# Nanobody design against a Maribellus cyclase

Target, a cyclase from Maribellus (possibly one domain of it): MIASFVKHKVDNFEAWKKVYEEFSKVRKEKGVIGASVLQEISDPETVIVVHEFDNLDVASRFFESEELKNAMKNAGVQGQPEIWIGNVKERTPF

Starting nanobody, numbered sequentially like the target: QVQLQESGGGLVQAGGSLRLSCAASGRTLEVLAYGWFRQAPGKEREFVAAINVFFGETYDADSVKGRFAISRDNAKNTVYLQMNSLKPEDTAVYYCAAALIARGLSRPEEYDYWGQGTQVTVSS

Predicted starting complex, target first:
Amino acid sequence: MIASFVKHKVDNFEAWKKVYEEFSKVRKEKGVIGASVLQEISDPETVIVVHEFDNLDVASRFFESEELKNAMKNAGVQGQPEIWIGNVKERTPF
Amino acid sequence: QVQLQESGGGLVQAGGSLRLSCAASGRTLEVLAYGWFRQAPGKEREFVAAINVFFGETYDADSVKGRFAISRDNAKNTVYLQMNSLKPEDTAVYYCAAALIARGLSRPEEYDYWGQGTQVTVSS
């Protein structure tokens, strides 16, 4: 399992979140199997999106997709996103 | 363990064009960004352009904006720098770089792998 972390500056969090929610079906179809949305505590217009995928190839295809590029453009993302990706080795719900 | 090999450098007249190539091999699926940097004699390594692998977004230094364009061919694991309207001040060794974390792409310290460089010389 792969997790990606993408940090964006956005024009407006609520406007971004609306577009993100509208993209839910496409995320499922493109192989996203888990998602979390974090708003940075010190900056309401900084968002961290966590997506989970079965493997790196699925993640790569999702991020290179035209549908995602269009959604991000419509969502008011600014500047250079920061991106991390890693293997999920442990997840503890407690 | 990414290897980068630049090509396409050479001598060109002012106002001319060149296209640099950077062939990436090894663990390229782990690369999240590619960049081009240049270093003129007696100067520090300078940011030229970068591309974010996931979103395909490009970033250019102000000194080359409108003249240079970075692009990537996913199928060939190759990154390009199209250089147009070349000036004598563009004379430098051009380096390709790859980053495992896509952040601060204008900063050379954020890049994990580097090519050996290719010389570009622009004569007046």
């Amino acid at each position: 399992m792969i997790a990606s972390f993408v940090k964006h500056k956005v024009d407006n969090f609520e406007a971004w979140k609306k577009v993100y929610e509208e993209f839910s079906k496409v995320r499922k179809e493109k192989g996203v199997i888990g998602a979390s949305v974090l708003q940075e505590i010190s900056d309401p217009e900084t968002v961290i999106v966590v997506h989970e995928f079965d493997n790196l190839d699925v993640a790569s295809r999702f991020f290179e997709s035209e549908e995602l590029k269009n959604a991000m453009k419509n969502a008011g993302v600014q500047g250079q996103p920061e991106i991390w990706i890693g293997n999920v080795k442990e997840r503890t719900p407690f | 363990q990414v290897q980068l090999q630049e090509s396409g450098g050479g001598l060109v007249q002012a106002g001319g064009s060149l296209r640099l190539s950077c062939a990436a091999s090894g663990r390229t699926l782990e690369v999240l960004a590619y960049g081009w940097f240049r270093q003129a004699p007696g100067k520090e390594r300078e940011f030229v352009a970068a591309i974010n692998v996931f979103f395909g977004e490009t970033y250019d230094a102000d000194s080359v904006k409108g003249r240079f364009a970075i692009s990537r061919d996913n199928a060939k694991n190759t990154v390009y720098l199209q250089m147009n309207s070349l000036k004598p001040e563009d004379t430098a060794v051009y380096y390709c770089a790859a980053a495992l974390i896509a952040r601060g792409l204008s900063r050379p310290e954020e890049y994990d792998y580097w090519g050996q460089g290719t010389q570009v010389t622009v004569s007046s």

All structures and binding outcomes here are computer predictions rather than measurements.

## The loops around the target's Leu56 and Gly79–Ile85

E57A shortens the binder's CDR2 residue Glu57, which only grazes target Gly79 and Pro81. The substitution is expected to hurt binding. No reliable complex emerges, which such light contacts do not explain, and the starting design remains the current lead.

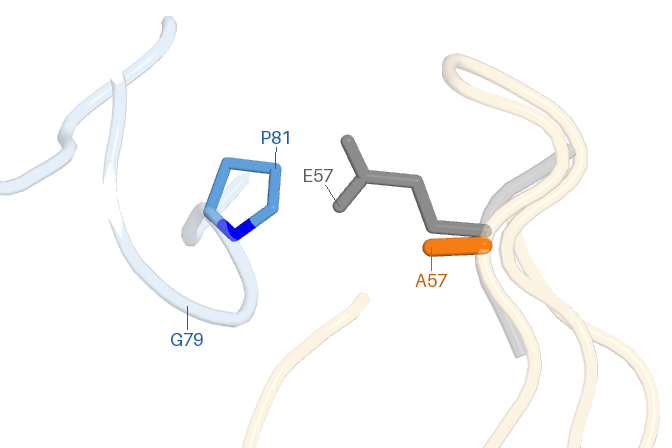
E57A near target Gly79 and Pro81, with the old side chain gray, the new one orange and target residues blue. These views use one predicted model apiece and draw its polar contacts as dashes; the text counts only contacts that most of the models share.

L29G removes the side chain of CDR1's Leu29, which rests on the target's helical Leu56. This is expected to hurt, and the binder's placement becomes uncertain. Glycine probably gives up a hydrophobic contact while loosening the loop.

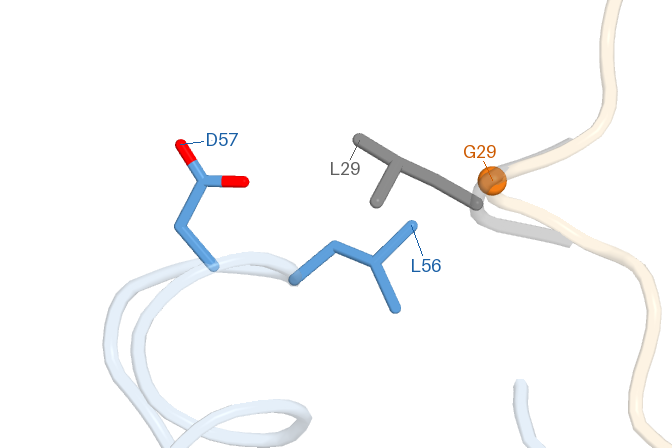
L29G with target Leu56 and Asp57.

L29I/L105F alters the same Leu56 contact along with CDR3's Leu105, which brushes target Gln80. The pair is expected to hurt. With no dependable structure, the two effects cannot be separated here.

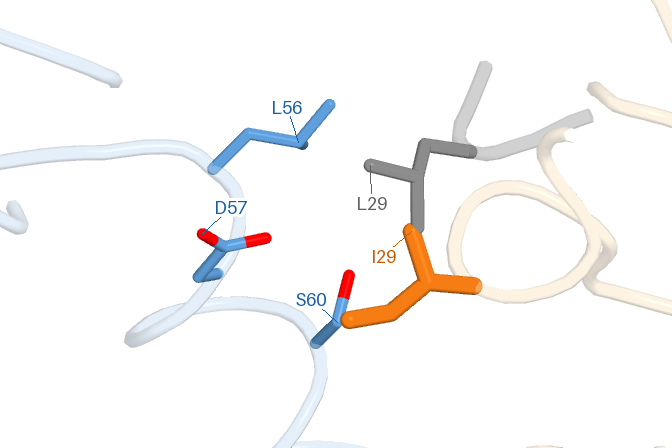
L29I with target Leu56, Asp57 and Ser60.

A102M enlarges CDR3's Ala102, which lies against target Ile83 and hydrogen-bonds to it backbone to backbone. Predicted binding suffers, and no convincing pose is found. Methionine may be too bulky where the main chains approach so closely.

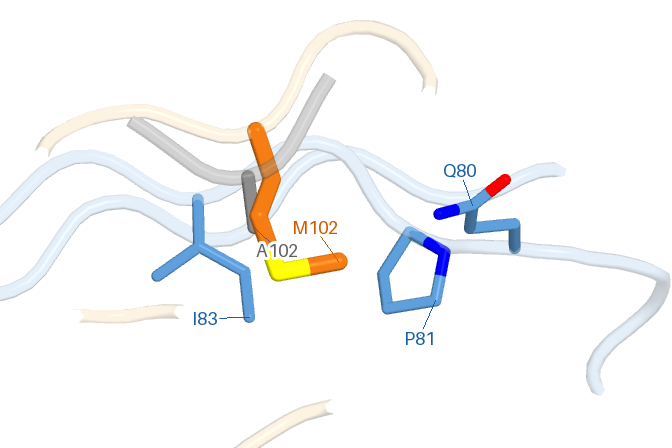
A102M with target Gln80, Pro81 and Ile83.

L29V/L32A shrinks two CDR1 leucines: Leu29 on target Leu56, and Leu32 on the target strand at Ile83, Trp84 and Ile85. The variant is expected to hurt and lacks a reliable pose. Lost hydrophobic surface at either site could be responsible.

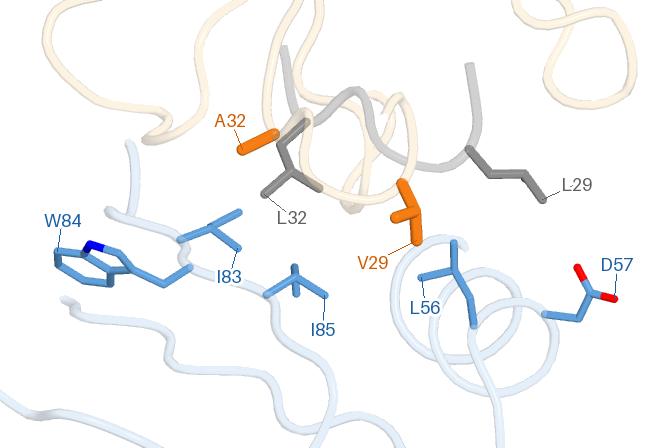
L29V/L32A with target Leu56, Asp57, Ile83, Trp84 and Ile85.

L29I alone replaces the leucine on target Leu56 with its isomer. It too is expected to hurt, leaving the complex poorly defined. Size and hydrophobicity are preserved, so shape probably matters: isoleucine branches closer to the backbone.

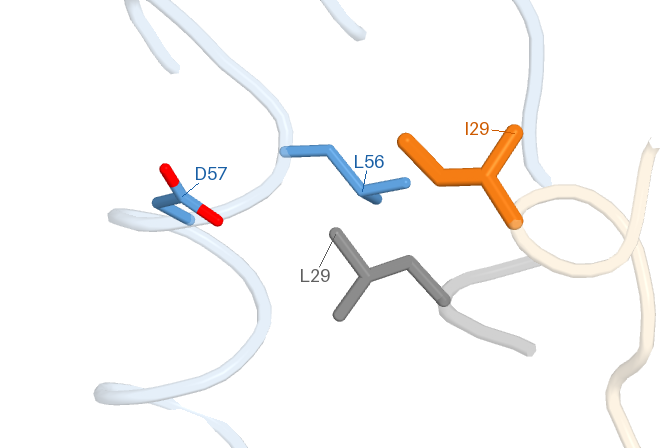
L29I with target Leu56 and Asp57.

## The CDR2 tip and the target's Phe63

F54H puts histidine in place of the binder's Phe54, which packs against target Phe63 and Ile83. The change is expected to hurt, and the binder finds no well-defined position. A polar imidazole probably suits these greasy neighbours poorly.

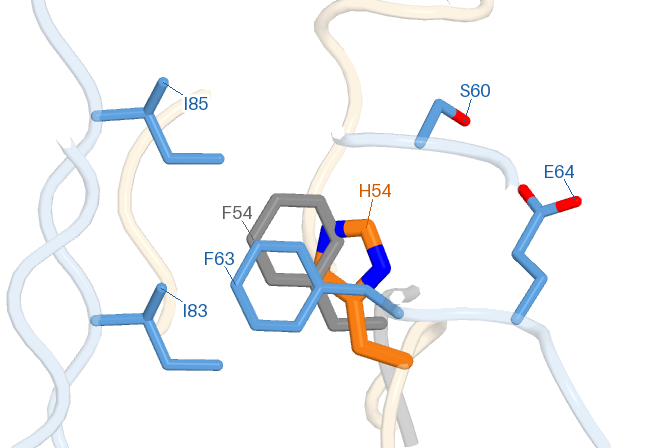
F54H with target Ser60, Phe63, Glu64, Ile83 and Ile85.

F54V exchanges that same ring on Phe63 and Ile83 for a small aliphatic side chain. This is expected to help, and the variant becomes the current lead. Val54 keeps both contacts, while the binder's Phe55 leaves target Phe63 and framework Asn74 packs against target Glu64. The site apparently needs no ring, and valine may let the loop settle differently.

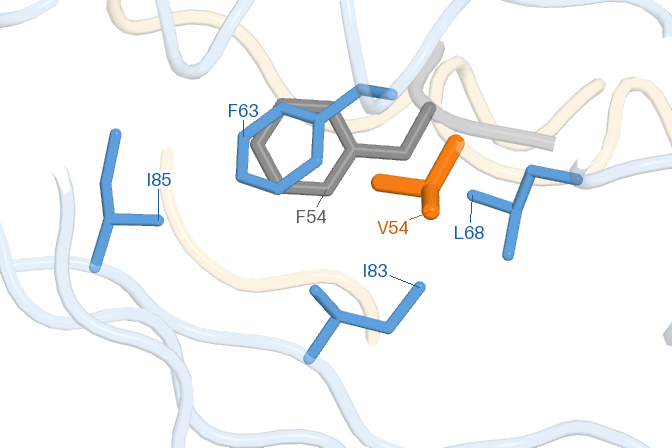
F54V with target Phe63, Leu68, Ile83 and Ile85.

V54Y/F55Y changes Val54, on target Phe63 and Ile83, together with Phe55, on target Val6, His8, Leu68, Met72, Pro81 and Ile83. The pair is expected to help and is carried forward. Tyr54 now covers Val6, Phe63, Leu68 and Ile83, while Tyr55 lies against Lys69 and Met72 and forms a backbone hydrogen bond with Phe63. The gain may come from one ring filling the hydrophobic site as the other moves along the helix, but neither substitution can be credited alone.

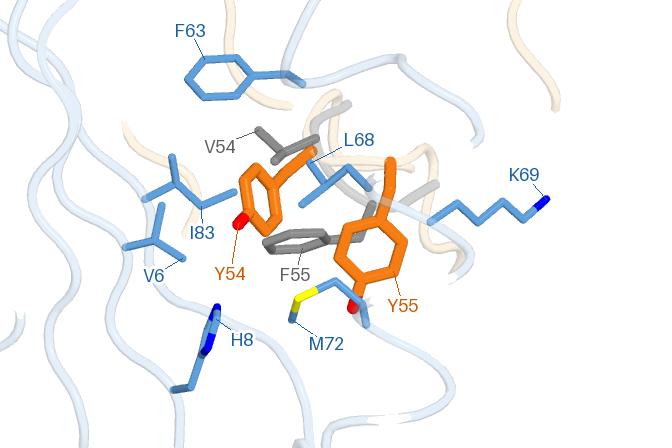
V54Y/F55Y with target Val6, His8, Phe63, Leu68, Lys69, Met72 and Ile83.

## The helical face and the neighbouring strand

L29V shortens the binder's Leu29, still resting on target Leu56 in the current lead. It is expected to hurt badly. Val29 retains that contact and the binder's Val53 gains one with target Glu64, so the contacts do not explain the drop. As with glycine and isoleucine, the fit may be poorer than leucine's.

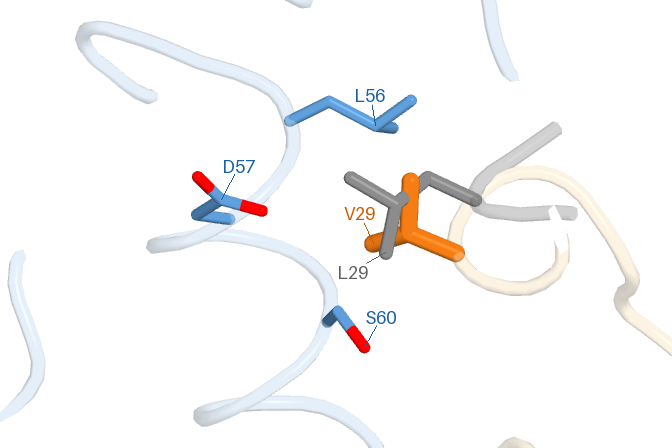
L29V with target Leu56, Asp57 and Ser60.

Y55W enlarges the binder's Tyr55, which touches target Lys69 and Met72 and shares a backbone hydrogen bond with Phe63. Binding is predicted to suffer. Trp55 keeps Lys69 and Met72 and reaches Val77 and Pro81, but the hydrogen bond disappears. The larger ring probably displaces the backbone, at a cost the extra packing does not repay.

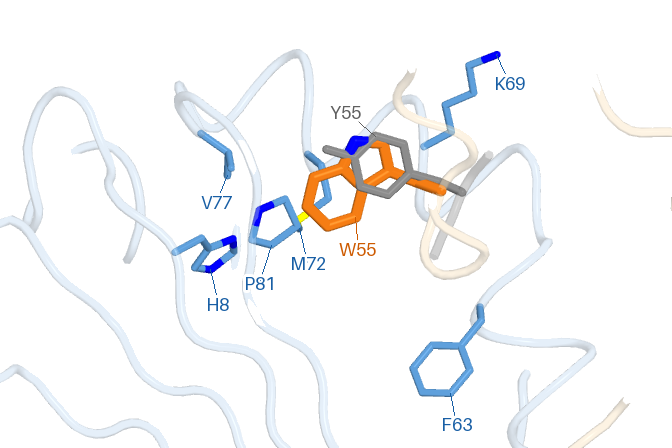
Y55W with target His8, Phe63, Lys69, Met72, Val77 and Pro81.

Y54F/R103N removes the hydroxyl from Tyr54, seated among target Val6, Phe63, Leu68 and Ile83, and shortens CDR3's Arg103, which lies against target Glu82. Together they are expected to hurt severely, and no trustworthy complex results. Losing either the hydroxyl or the positive charge beside Glu82 could be the cause.

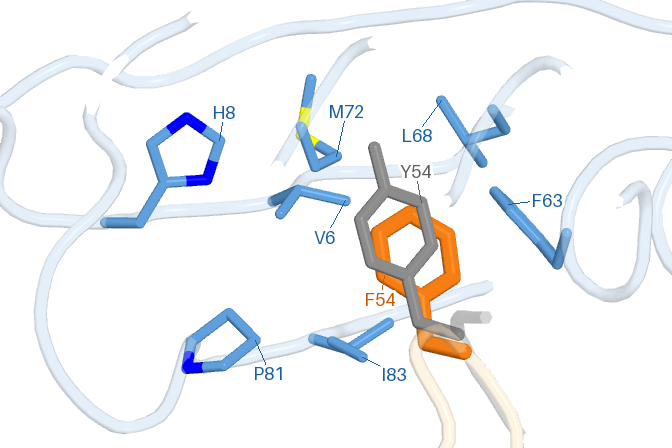
Y54F with target Val6, His8, Phe63, Leu68, Met72, Pro81 and Ile83.

## The target's Gln80 loop and Glu82–Ile85 strand

Y59T replaces CDR2's Tyr59, which leans on target Gln80, with a small polar residue. This is expected to help greatly, making it the current lead. Thr59 hydrogen-bonds to Gln80, and the binder's Asn52 gains hydrogen bonds to Gln80 and the Pro81 backbone. The binder's Val53 meets target Phe63, while Ala102 loses its packing on Ile83. Removing the ring probably lets CDR2 draw close enough to form this polar network.

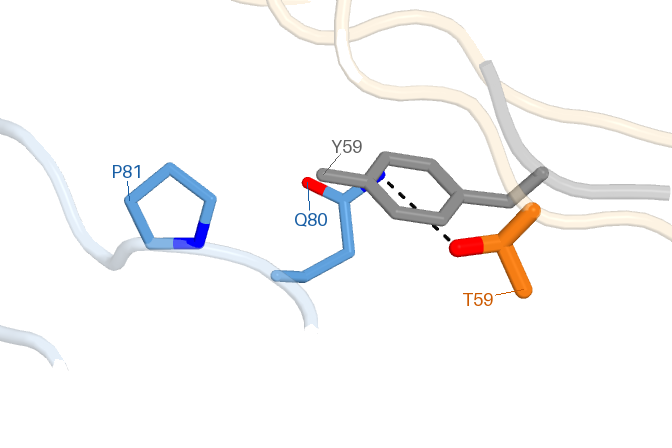
Y59T with target Gln80 and Pro81.

N52L makes the binder's Asn52 nonpolar where it hydrogen-bonds to target Gln80 and the Pro81 backbone. The prediction is that it hurts considerably. Leu52 merely packs on Pro81, the binder's Glu57 loses its packing and backbone hydrogen bond with Gln80, and Val53 leaves Phe63, though Ala102 packs on Ile83 again. Leucine is similar in size, so the missing amide is the likely problem.

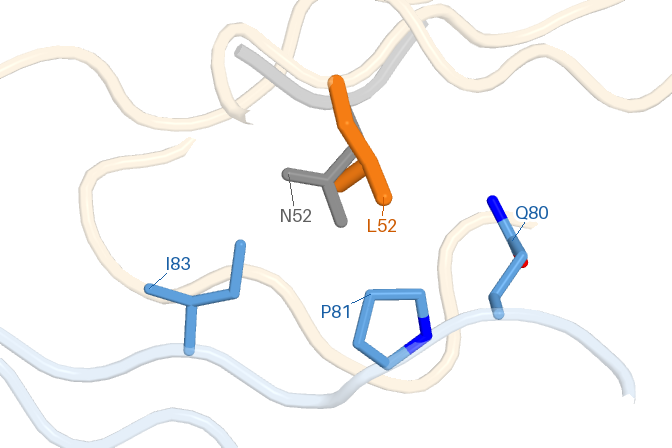
N52L with target Gln80, Pro81 and Ile83.

R103Y swaps the binder's Arg103, lying against target Glu82, for a neutral aromatic. It is expected to hurt a great deal. Tyr103 still touches Glu82, and the binder's Asn52 and Ala102 add packing on Pro81 and Ile83, but Val53 loses Phe63. Arginine's charge may complement the glutamate, although no salt bridge is modelled there.

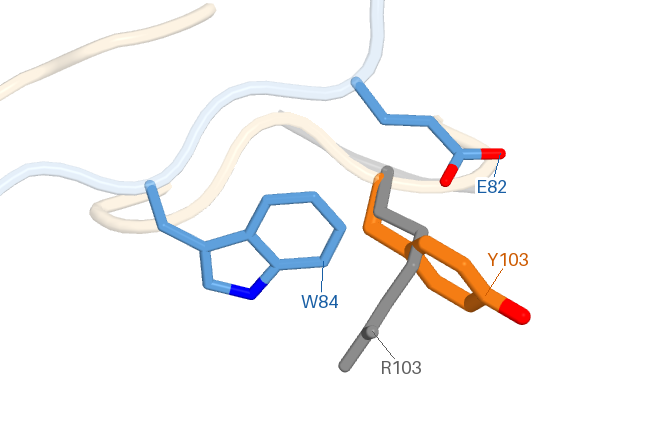
R103Y with target Glu82 and Trp84.

N52L/Y55P alters two CDR2 residues: Asn52, bonded to target Gln80 and Pro81, and Tyr55, which lies on target Leu68, Lys69 and Met72 and bonds to the Phe63 backbone. The variant is expected to hurt sharply, with no credible pose. N52L is already costly alone, and proline, which lacks a backbone NH and constrains the loop, may add to the damage.

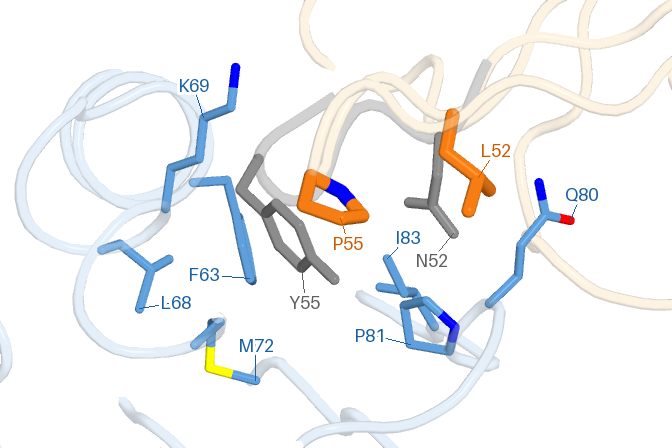
N52L/Y55P with target Phe63, Leu68, Lys69, Met72, Gln80, Pro81 and Ile83.

E30V/L32I changes CDR1's Glu30, which skims target Leu56 and Ile85, and Leu32, which covers Ile83, Trp84 and Ile85. This pair is expected to hurt substantially. Val30 only grazes Leu56, and Ile32 no longer reaches Trp84. Elsewhere, the binder's Val53 and Arg103 lose Phe63 and Glu82, while Glu57 and Ala102 gain packing on Gly79 and Ile83. Two β-branched residues may reshape CDR1, though their separate effects are unknown.

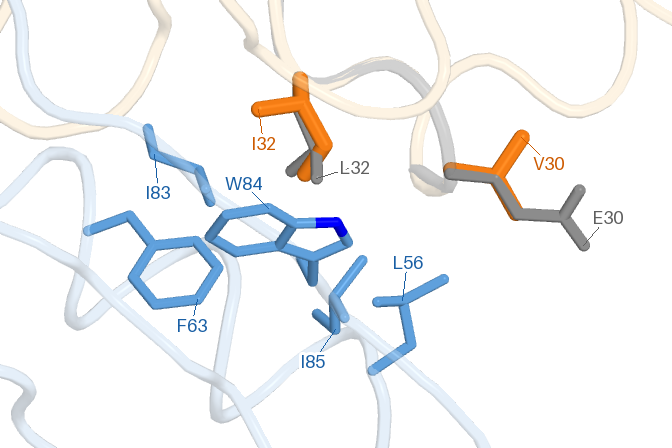
E30V/L32I with target Leu56, Phe63, Ile83, Trp84 and Ile85.

## What this target wants

The best design overall carries F54Y/F55Y/Y59T relative to the start. It is predicted to bind far better, with a confidently modelled interface.

Its sequence: QVQLQESGGGLVQAGGSLRLSCAASGRTLEVLAYGWFRQAPGKEREFVAAINVYYGETTDADSVKGRFAISRDNAKNTVYLQMNSLKPEDTAVYYCAAALIARGLSRPEEYDYWGQGTQVTVSS

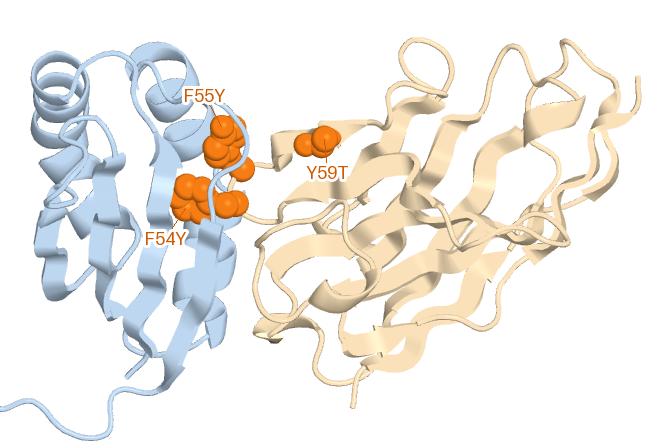
The final complex, with the target pale blue, the binder pale orange and side chains that differ from the start as orange spheres.

The predictions favor a CDR2 that combines hydrophobic packing with hydrogen bonds. Paired tyrosines do best: Tyr54 sits among target Val6, His8, Phe63, Leu68, Pro81 and Ile83, while Tyr55 lies along Leu68, Lys69 and Met72 and bonds to the Phe63 backbone. The target's Gln80 loop suits small polar partners, Asn52 and Thr59, with Glu57 alongside.

Around this core, the predictions favor keeping the binder's Leu29 on target Leu56 and Leu32 on Ile83–Ile85. In CDR3, they favor a small Ala102 at the Ile83 backbone and Arg103 beside Glu82. The binder's Ile101 on Trp84 and framework Arg72, salt-bridged to Glu64, also belong to the interface but are untested.

The substitutions to avoid, on these predictions, are glycine or β-branched residues at binder position 29, leucine at 52, histidine at 54, tryptophan at 55, alanine at 57, methionine at 102 and tyrosine at 103. Added packing is not expected to help when it costs a CDR2 hydrogen bond.